Mutating a nanobody against a fungal LYR protein

The target is a Complex 1 LYR domain-containing protein from saccharomyceta. The site is a helical surface that mixes arginines with hydrophobic residues, together with the neighbouring C-terminal loop.

Target sequence: MARLSGLQREVLKLYRQCVRTVKTKPPSAQEHWRKFIRGEFKRYQHLTKKDFGAIEHLIRVGHRRFEMLSDPQIKDING

The binder is a 113-residue nanobody, numbered sequentially rather than by an antibody scheme.

Starting sequence: EVQLVESGGGVVQPGGSLRLSCVASRILSSDSLMAWYRQTPGNQRDWLATIFSSGSTLYADSVKGRFTVSRDNAKNTVYLQMNSLRPEDTALYYCRDFDYGYWGQGTLVTVSS

The predicted pose of the binder on its target:
């Protein structure tokens, strides 16, 4: 459906925003962030074709998490 | 729709420890992201720590090494273990459910001799 492809584009947009934010982190932390971001998106990627409502919820949650990750106080991530 | 209840606050001497709890009214899913904040009068809420469903954690520089966030999904509970407490840690402590944007009502921690 046309709505699913729009949601897939929104997921890709969110992923790109997260990756761009990594460049604002201290160089020593950047690979930790890339690994974390890739892992988080991989955990959800097999849900993209199952349920439009679930995908919309995850996009909303993702935007809130992106706002937190963009906070200058948040410099590194422990895994 | 989600209610968060913090507890475990109290009065403690400098150098002491406290363990805060945050109980959620619904089951914390493997997807949930929970965070701790604190607030002093006249200031914005300061972020302290975040725990992801994956087990990854984030800490503010001011508490790194002294505070540990953990979670027990079976009990719908997130914890903040606070060690080596200082007078400047005196504040109202909040937990937050990022997935829905909800805040708890807070639990007061007072560090004084």
């Amino acid at each position: 459906m046309a709505r699913l492809s729009g949601l897939q584009r929104e997921v890709l947009k969110l992923y790109r925003q997260c990756v761009r934010t990594v460049k604002t982190k201290p160089p020593s932390a950047q690979e930790h962030w890339r690994k974390f971001i890739r892992g988080e998106f991989k955990r959800y990627q097999h849900l993209t074709k199952k349920d439009f409502g679930a995908i919309e919820h995850l996009i909303r949650v993702g935007h809130r998490r992106f706002e937190m990750l963009s906070d200058p106080q948040i410099k590194d991530i422990n895994g | 729709e989600v209610q968060l209840v913090e507890s475990g606050g109290g009065v403690v001497q400098p150098g002491g420890s406290l363990r805060l709890s945050c109980v959620a009214s619904r089951i914390l899913s493997s997807d949930s992201l929970m965070a701790w904040y604190r607030q002093t009068p006249g200031n914005q809420r300061d972020w302290l720590a975040t725990i992801f469903s994956s087990g990854s954690t984030l800490y503010a520089d001011s508490v790194k090494g002294r505070f540990t966030v953990s979670r027990d999904n079976a009990k719908n509970t997130v914890y903040l273990q606070m060690n080596s407490l200082r007078p400047e840690d005196t504040a109202l402590y909040y937990c937050r459910d990022f997935d829905y944007g909800y805040w708890g009502q807070g639990t007061l921690v007072t560090v004084s001799s």

At the start, its CDR1 and CDR3 meet the target helix carrying H57, V61, R64 and R65. CDR2 covers target F36, M68 and I77, and the framework reaches target I74 and K75. All structures and outcomes here come from computation, not experiment. Each trial mutates the best design so far, called the parent.

The first trial is F52I in CDR2, and the predicted verdict is reduced binding. The parent's F52 rests against target F36 and M68, whereas the variant cannot be placed confidently. A smaller, branched side chain may cover this hydrophobic patch less well than a ring.

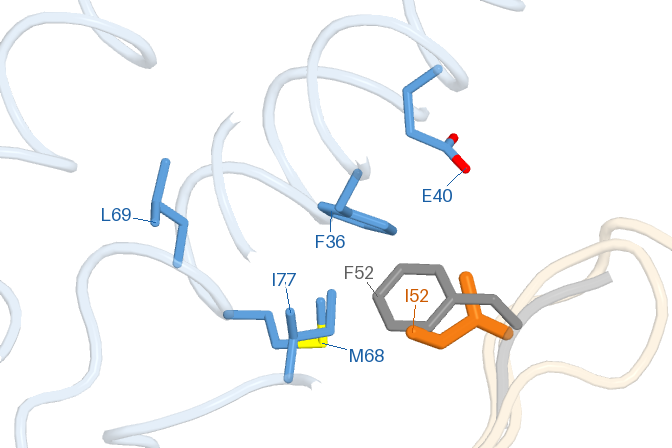
F52I beside target F36, M68 and I77, with the old side chain gray, the new one orange and target residues blue. In every panel, a dashed line is a polar contact in that particular model; the description keeps to bonds found in a majority of the models.

Against the parent, Y100L in CDR3 likely wins on binding. The tyrosine lies against target H57, while the leucine keeps no steady contact. Elsewhere, binder F98 picks up target R65 and binder L58 loses target M68. These shifts do not clearly explain the gain. Y100L is carried forward.

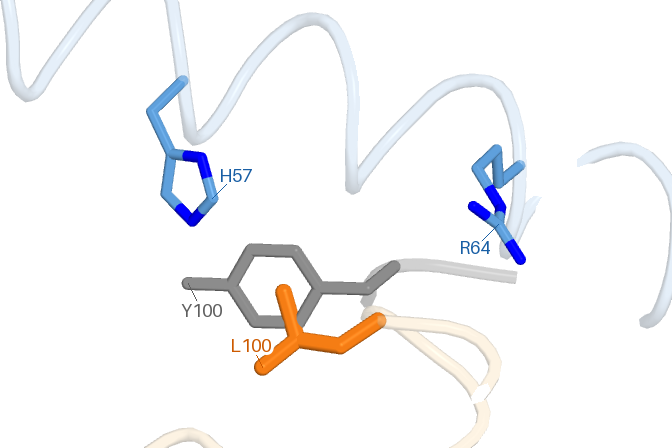
Y100L with target H57 and R64.

Carrying S32W/F52W, the binder is predicted to be severely impaired. In the parent, S32 in CDR1 grazes target R65 and F52 meets target F36. The variant has no reliable pose. Two tryptophans may be too bulky together, but neither can be blamed individually.

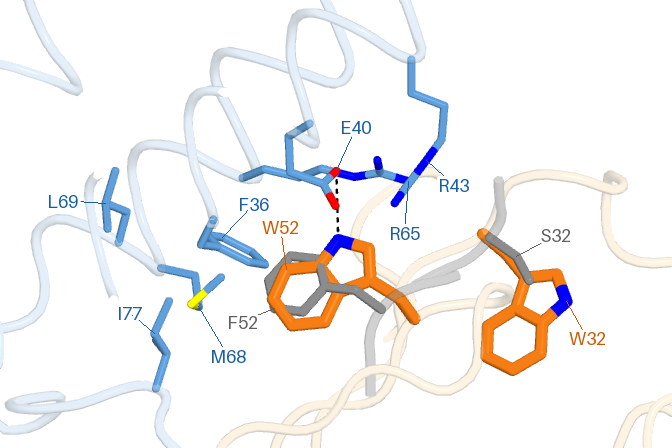
S32W/F52W near target F36, R65 and M68.

The computed outcome for L33V/F52W/F98I is a loss of binding. Binder L33 in CDR1 touches target R65, F52 touches target F36, and F98 in CDR3 spans target R64, R65 and M68. All these side chains stay hydrophobic but change shape, and no dependable pose remains to show which matters.

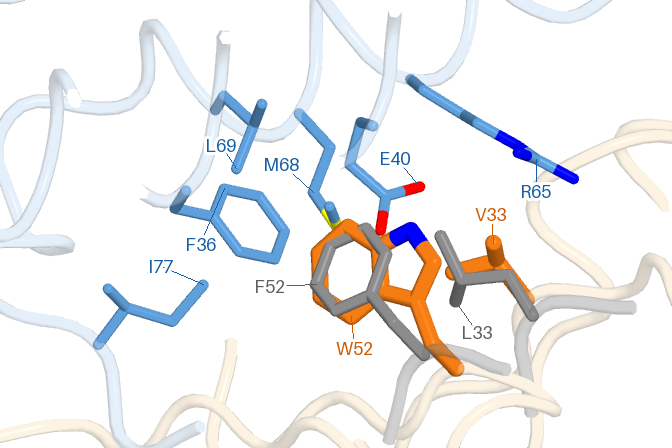
L33V/F52W from this trial, near target F36, R65 and M68.

For S53A/F98G, the predicted verdict is weaker binding. Alanine cannot keep the hydrogen bond from CDR2's S53 to target R43. Glycine gives up the ring's packing against target R64, R65 and M68, only brushing R64. Binder L33 gains target M68, which seemingly does not compensate.

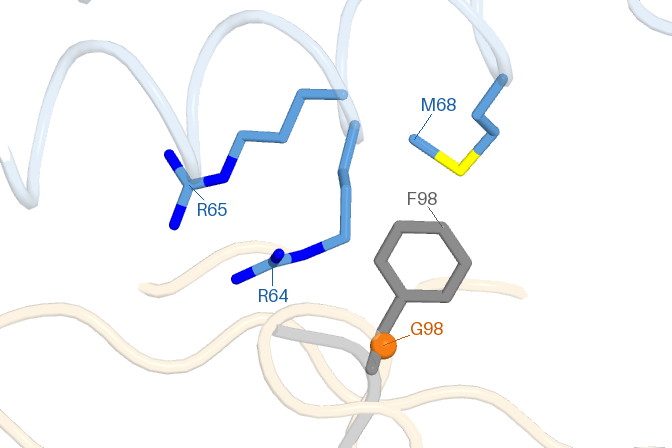
F98G with target R64, R65 and M68.

F98I alone likely loses to the parent on binding. The phenylalanine covers target M68 and the arginines R64 and R65, whose long stems offer nonpolar surface. The isoleucine variant finds no convincing pose, so hydrophobicity alone appears insufficient in this parent.

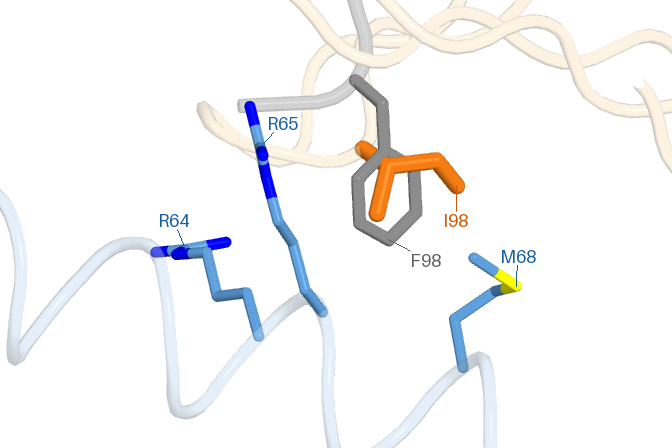
F98I beside target R64, R65 and M68.

With L58F/D99N, the binder is expected to bind far less well. L58 in CDR2 nestles against target W33, I74 and I77. D99 in CDR3 touches target V61 and makes a backbone hydrogen bond with R64 and a salt bridge with R65. The variant's pose is uncertain, and either crowding or the lost charge could be responsible.

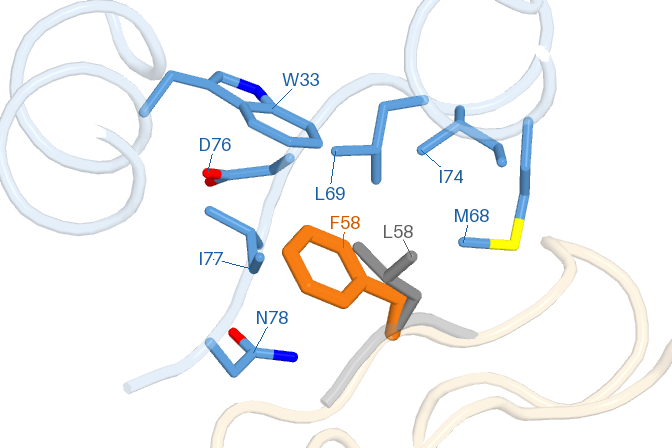
L58F, laid onto the parent's pose, near target W33, I74 and I77.

The modelled outcome for S56R in CDR2 is a large loss of binding. The small serine sits against target F36 and I77, and the arginine variant cannot be docked with confidence. This parent may not accommodate a long, charged side chain there.

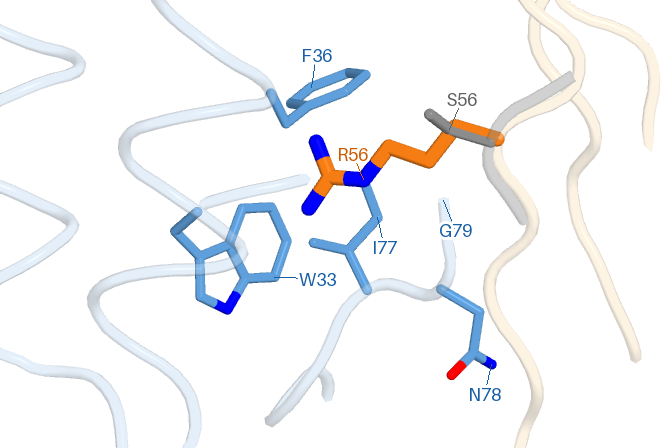
S56R, laid onto the parent's pose, near target F36 and I77.

The predicted verdict on L33K/S53T is sharply reduced binding. Binder L33 leans on target R65, and S53 hydrogen-bonds to target R43. No trustworthy pose emerges. Lysine could be repelled by the arginine, though threonine's added methyl may also interfere.

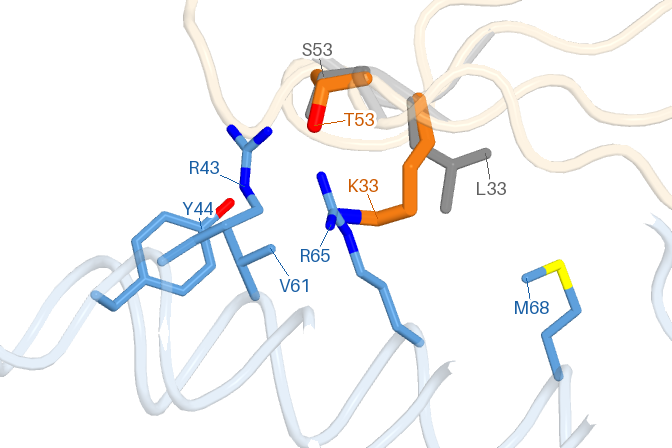
L33K/S53T, laid onto the parent's pose, near target R43 and R65.

Against the parent, S56R/F98I likely wins on binding, although each mutation loses alone. The pose shifts. I98 keeps the phenylalanine's contacts with target R64, R65 and M68, while R56 only skims target F36 and I77. Framework W47 gains target Q73, but binder T57 loses its backbone hydrogen bond with target N78, and binder L58 leaves target W33. The new placement may be what suits both mutations, and both are kept.

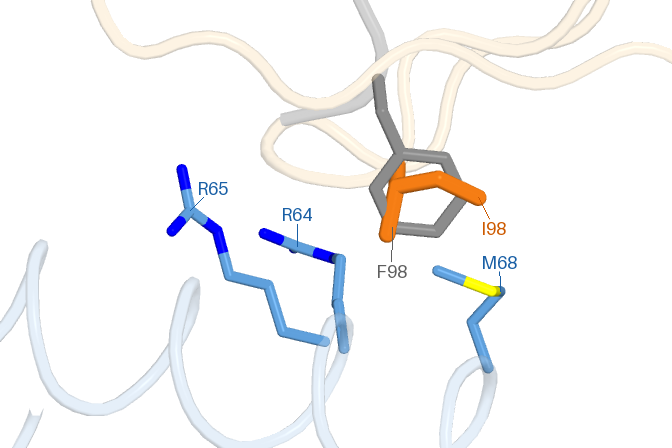
F98I from this trial, with target R64, R65 and M68.

Carrying L33F/T50K, the binder is predicted to be greatly weakened. In the parent, L33 contacts target R65 and M68, and T50 in CDR2 also rests on M68. The variant has no credible pose. Extra bulk and a charge beside the methionine are both plausible causes.

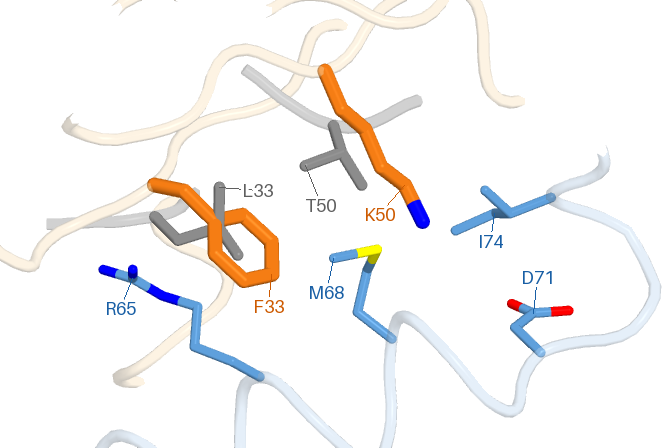
L33F/T50K near target R65 and M68.

The computed outcome for L33V/F52W is a gain in binding. Valine keeps target R65 but releases M68. Where F52 meets target F36, the larger tryptophan reaches M68, L69 and I77, and binder R56 settles against F36. The broader ring plausibly covers more hydrophobic surface, perhaps with room made by valine. This variant differs from the losing L33V/F52W/F98I design only by S56R, which shows how much context matters. It becomes the parent.

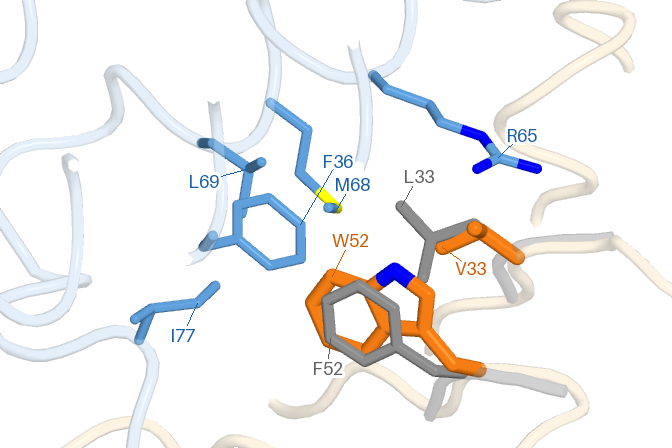
L33V/F52W with target F36, R65, M68, L69 and I77.

On T50Q/D99Y/G101D, the predicted verdict is much poorer binding. The parent's T50 touches target M68, D99 pairs with target R65, and G101 in CDR3 grazes target R64. The variant's placement is unresolved. Losing the salt bridge is one possible cause, which a nearby aspartate does not rescue.

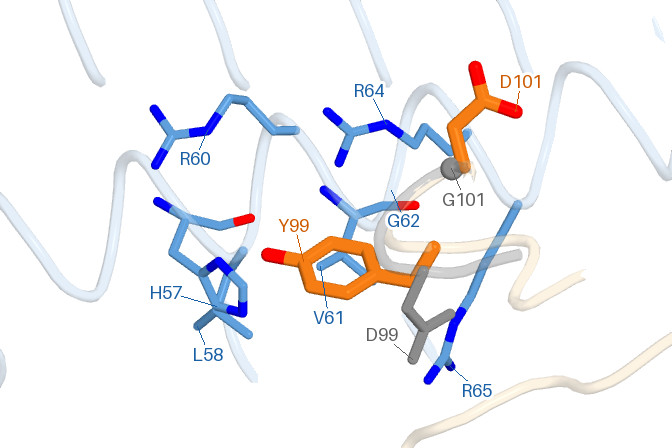
D99Y/G101D, laid onto the parent's pose, near target V61, R64 and R65.

G101E likely loses heavily to the parent on binding. Unlike glycine, glutamate lies against target R64 and forms a salt bridge with it. However, it also approaches the like charge of target E67, and framework D46 loses a hydrogen bond to target Q73. Repulsion, or the loss of glycine's backbone freedom, may outweigh the new bridge.

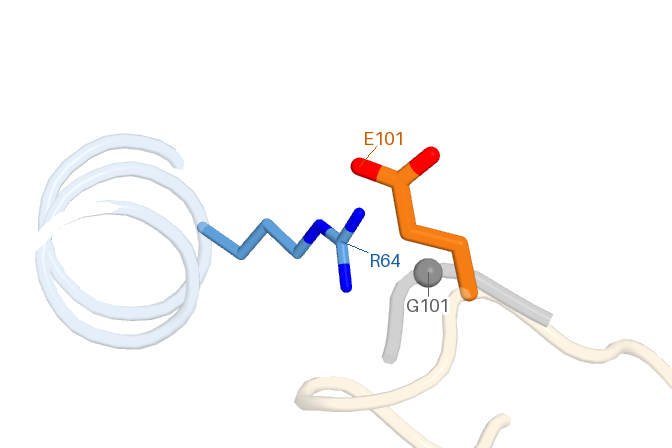
G101E with target R64.

With D31N/S54E/T57L, the binder is expected to bind better. In CDR1, D31 makes salt bridges with target R43 and R65 and a backbone hydrogen bond with R65, whereas asparagine only brushes R65. In CDR2, position 54 has no lasting contact either way, and L57 adds just a light touch on target G79. The contacts do not account for the gain, and the mutations are carried forward together.

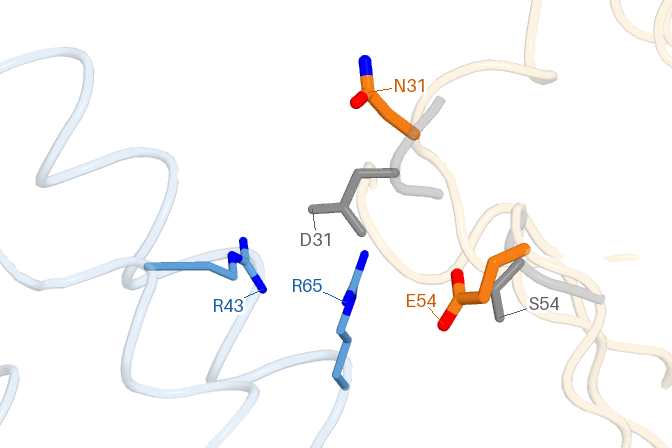
D31N/S54E near target R43 and R65.

The modelled outcome for L100M/G101L is a steep drop in binding. Binder L100 skims target H57 and R64, and methionine retains only the latter. L101 presses on target R64, but binder I98 loses that arginine. The hydrogen bonds from binder D46 to target Q73 and from binder R56 to the backbone of target I77 also vanish. A side chain at 101 may again disturb the wider fit.

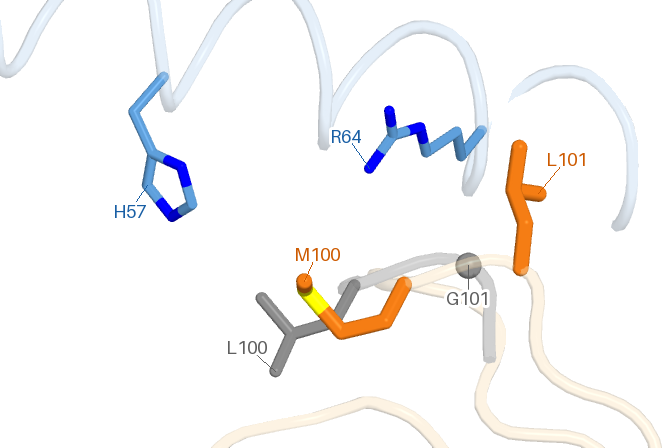
L100M/G101L with target H57 and R64.

The predicted verdict on R56Y/D99Y/G101Y is greatly reduced binding. Tyrosines replace the arginine that holds target F36 and I77, the aspartate paired with target R65, and the glycine beside target R64. Without a confident pose, lost polar contacts cannot be separated from crowding.

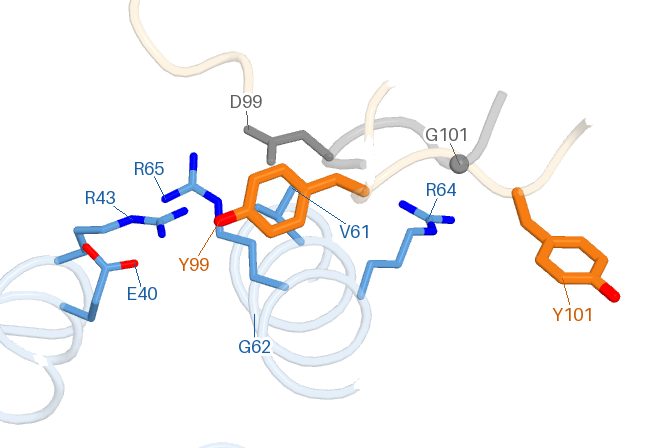
D99Y/G101Y, laid onto the parent's pose, near target V61, R64 and R65.

The best design overall carries D31N/L33V/F52W/S54E/S56R/T57L/F98I/Y100L. It is predicted to bind far better than the starting nanobody, with a confidently modelled interface.

Final sequence: EVQLVESGGGVVQPGGSLRLSCVASRILSSNSVMAWYRQTPGNQRDWLATIWSEGRLLYADSVKGRFTVSRDNAKNTVYLQMNSLRPEDTALYYCRDIDLGYWGQGTLVTVSS

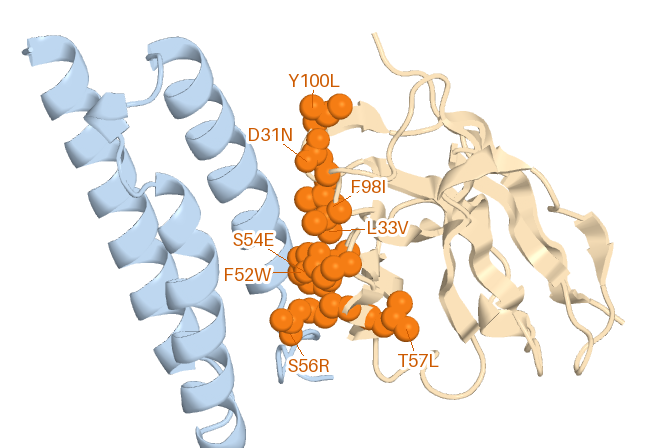
The final complex, with the target pale blue, the binder pale orange and side chains that differ from the start as orange spheres.

Against this target, the predictions favor hydrophobic cover around M68 combined with polar anchors. Binder position 52 suits a large aromatic, with W52 meeting target F36, L69 and I77. Compact V33 rests on target R65, T50 on M68 and L58 on I77. Position 98 needs a hydrophobic side chain across target R64, R65 and M68. I98 and R56 are favored as a pair, with R56 packing against target F36 and hydrogen-bonding to the backbone of I77. An acidic D99 pairs with target R65. The framework holds the target's loop, with D46 bonding to Q73, W47 against Q73 and I74, and D61 bridging to K75.

The predictions discourage isoleucine at 52 and any tested replacement of G101. Designs that replace D99 or T50, or put lysine or phenylalanine at 33, also fare badly, though these changes are never isolated. An added salt bridge does not guarantee a predicted gain, and a mutation that loses alone can win in combination.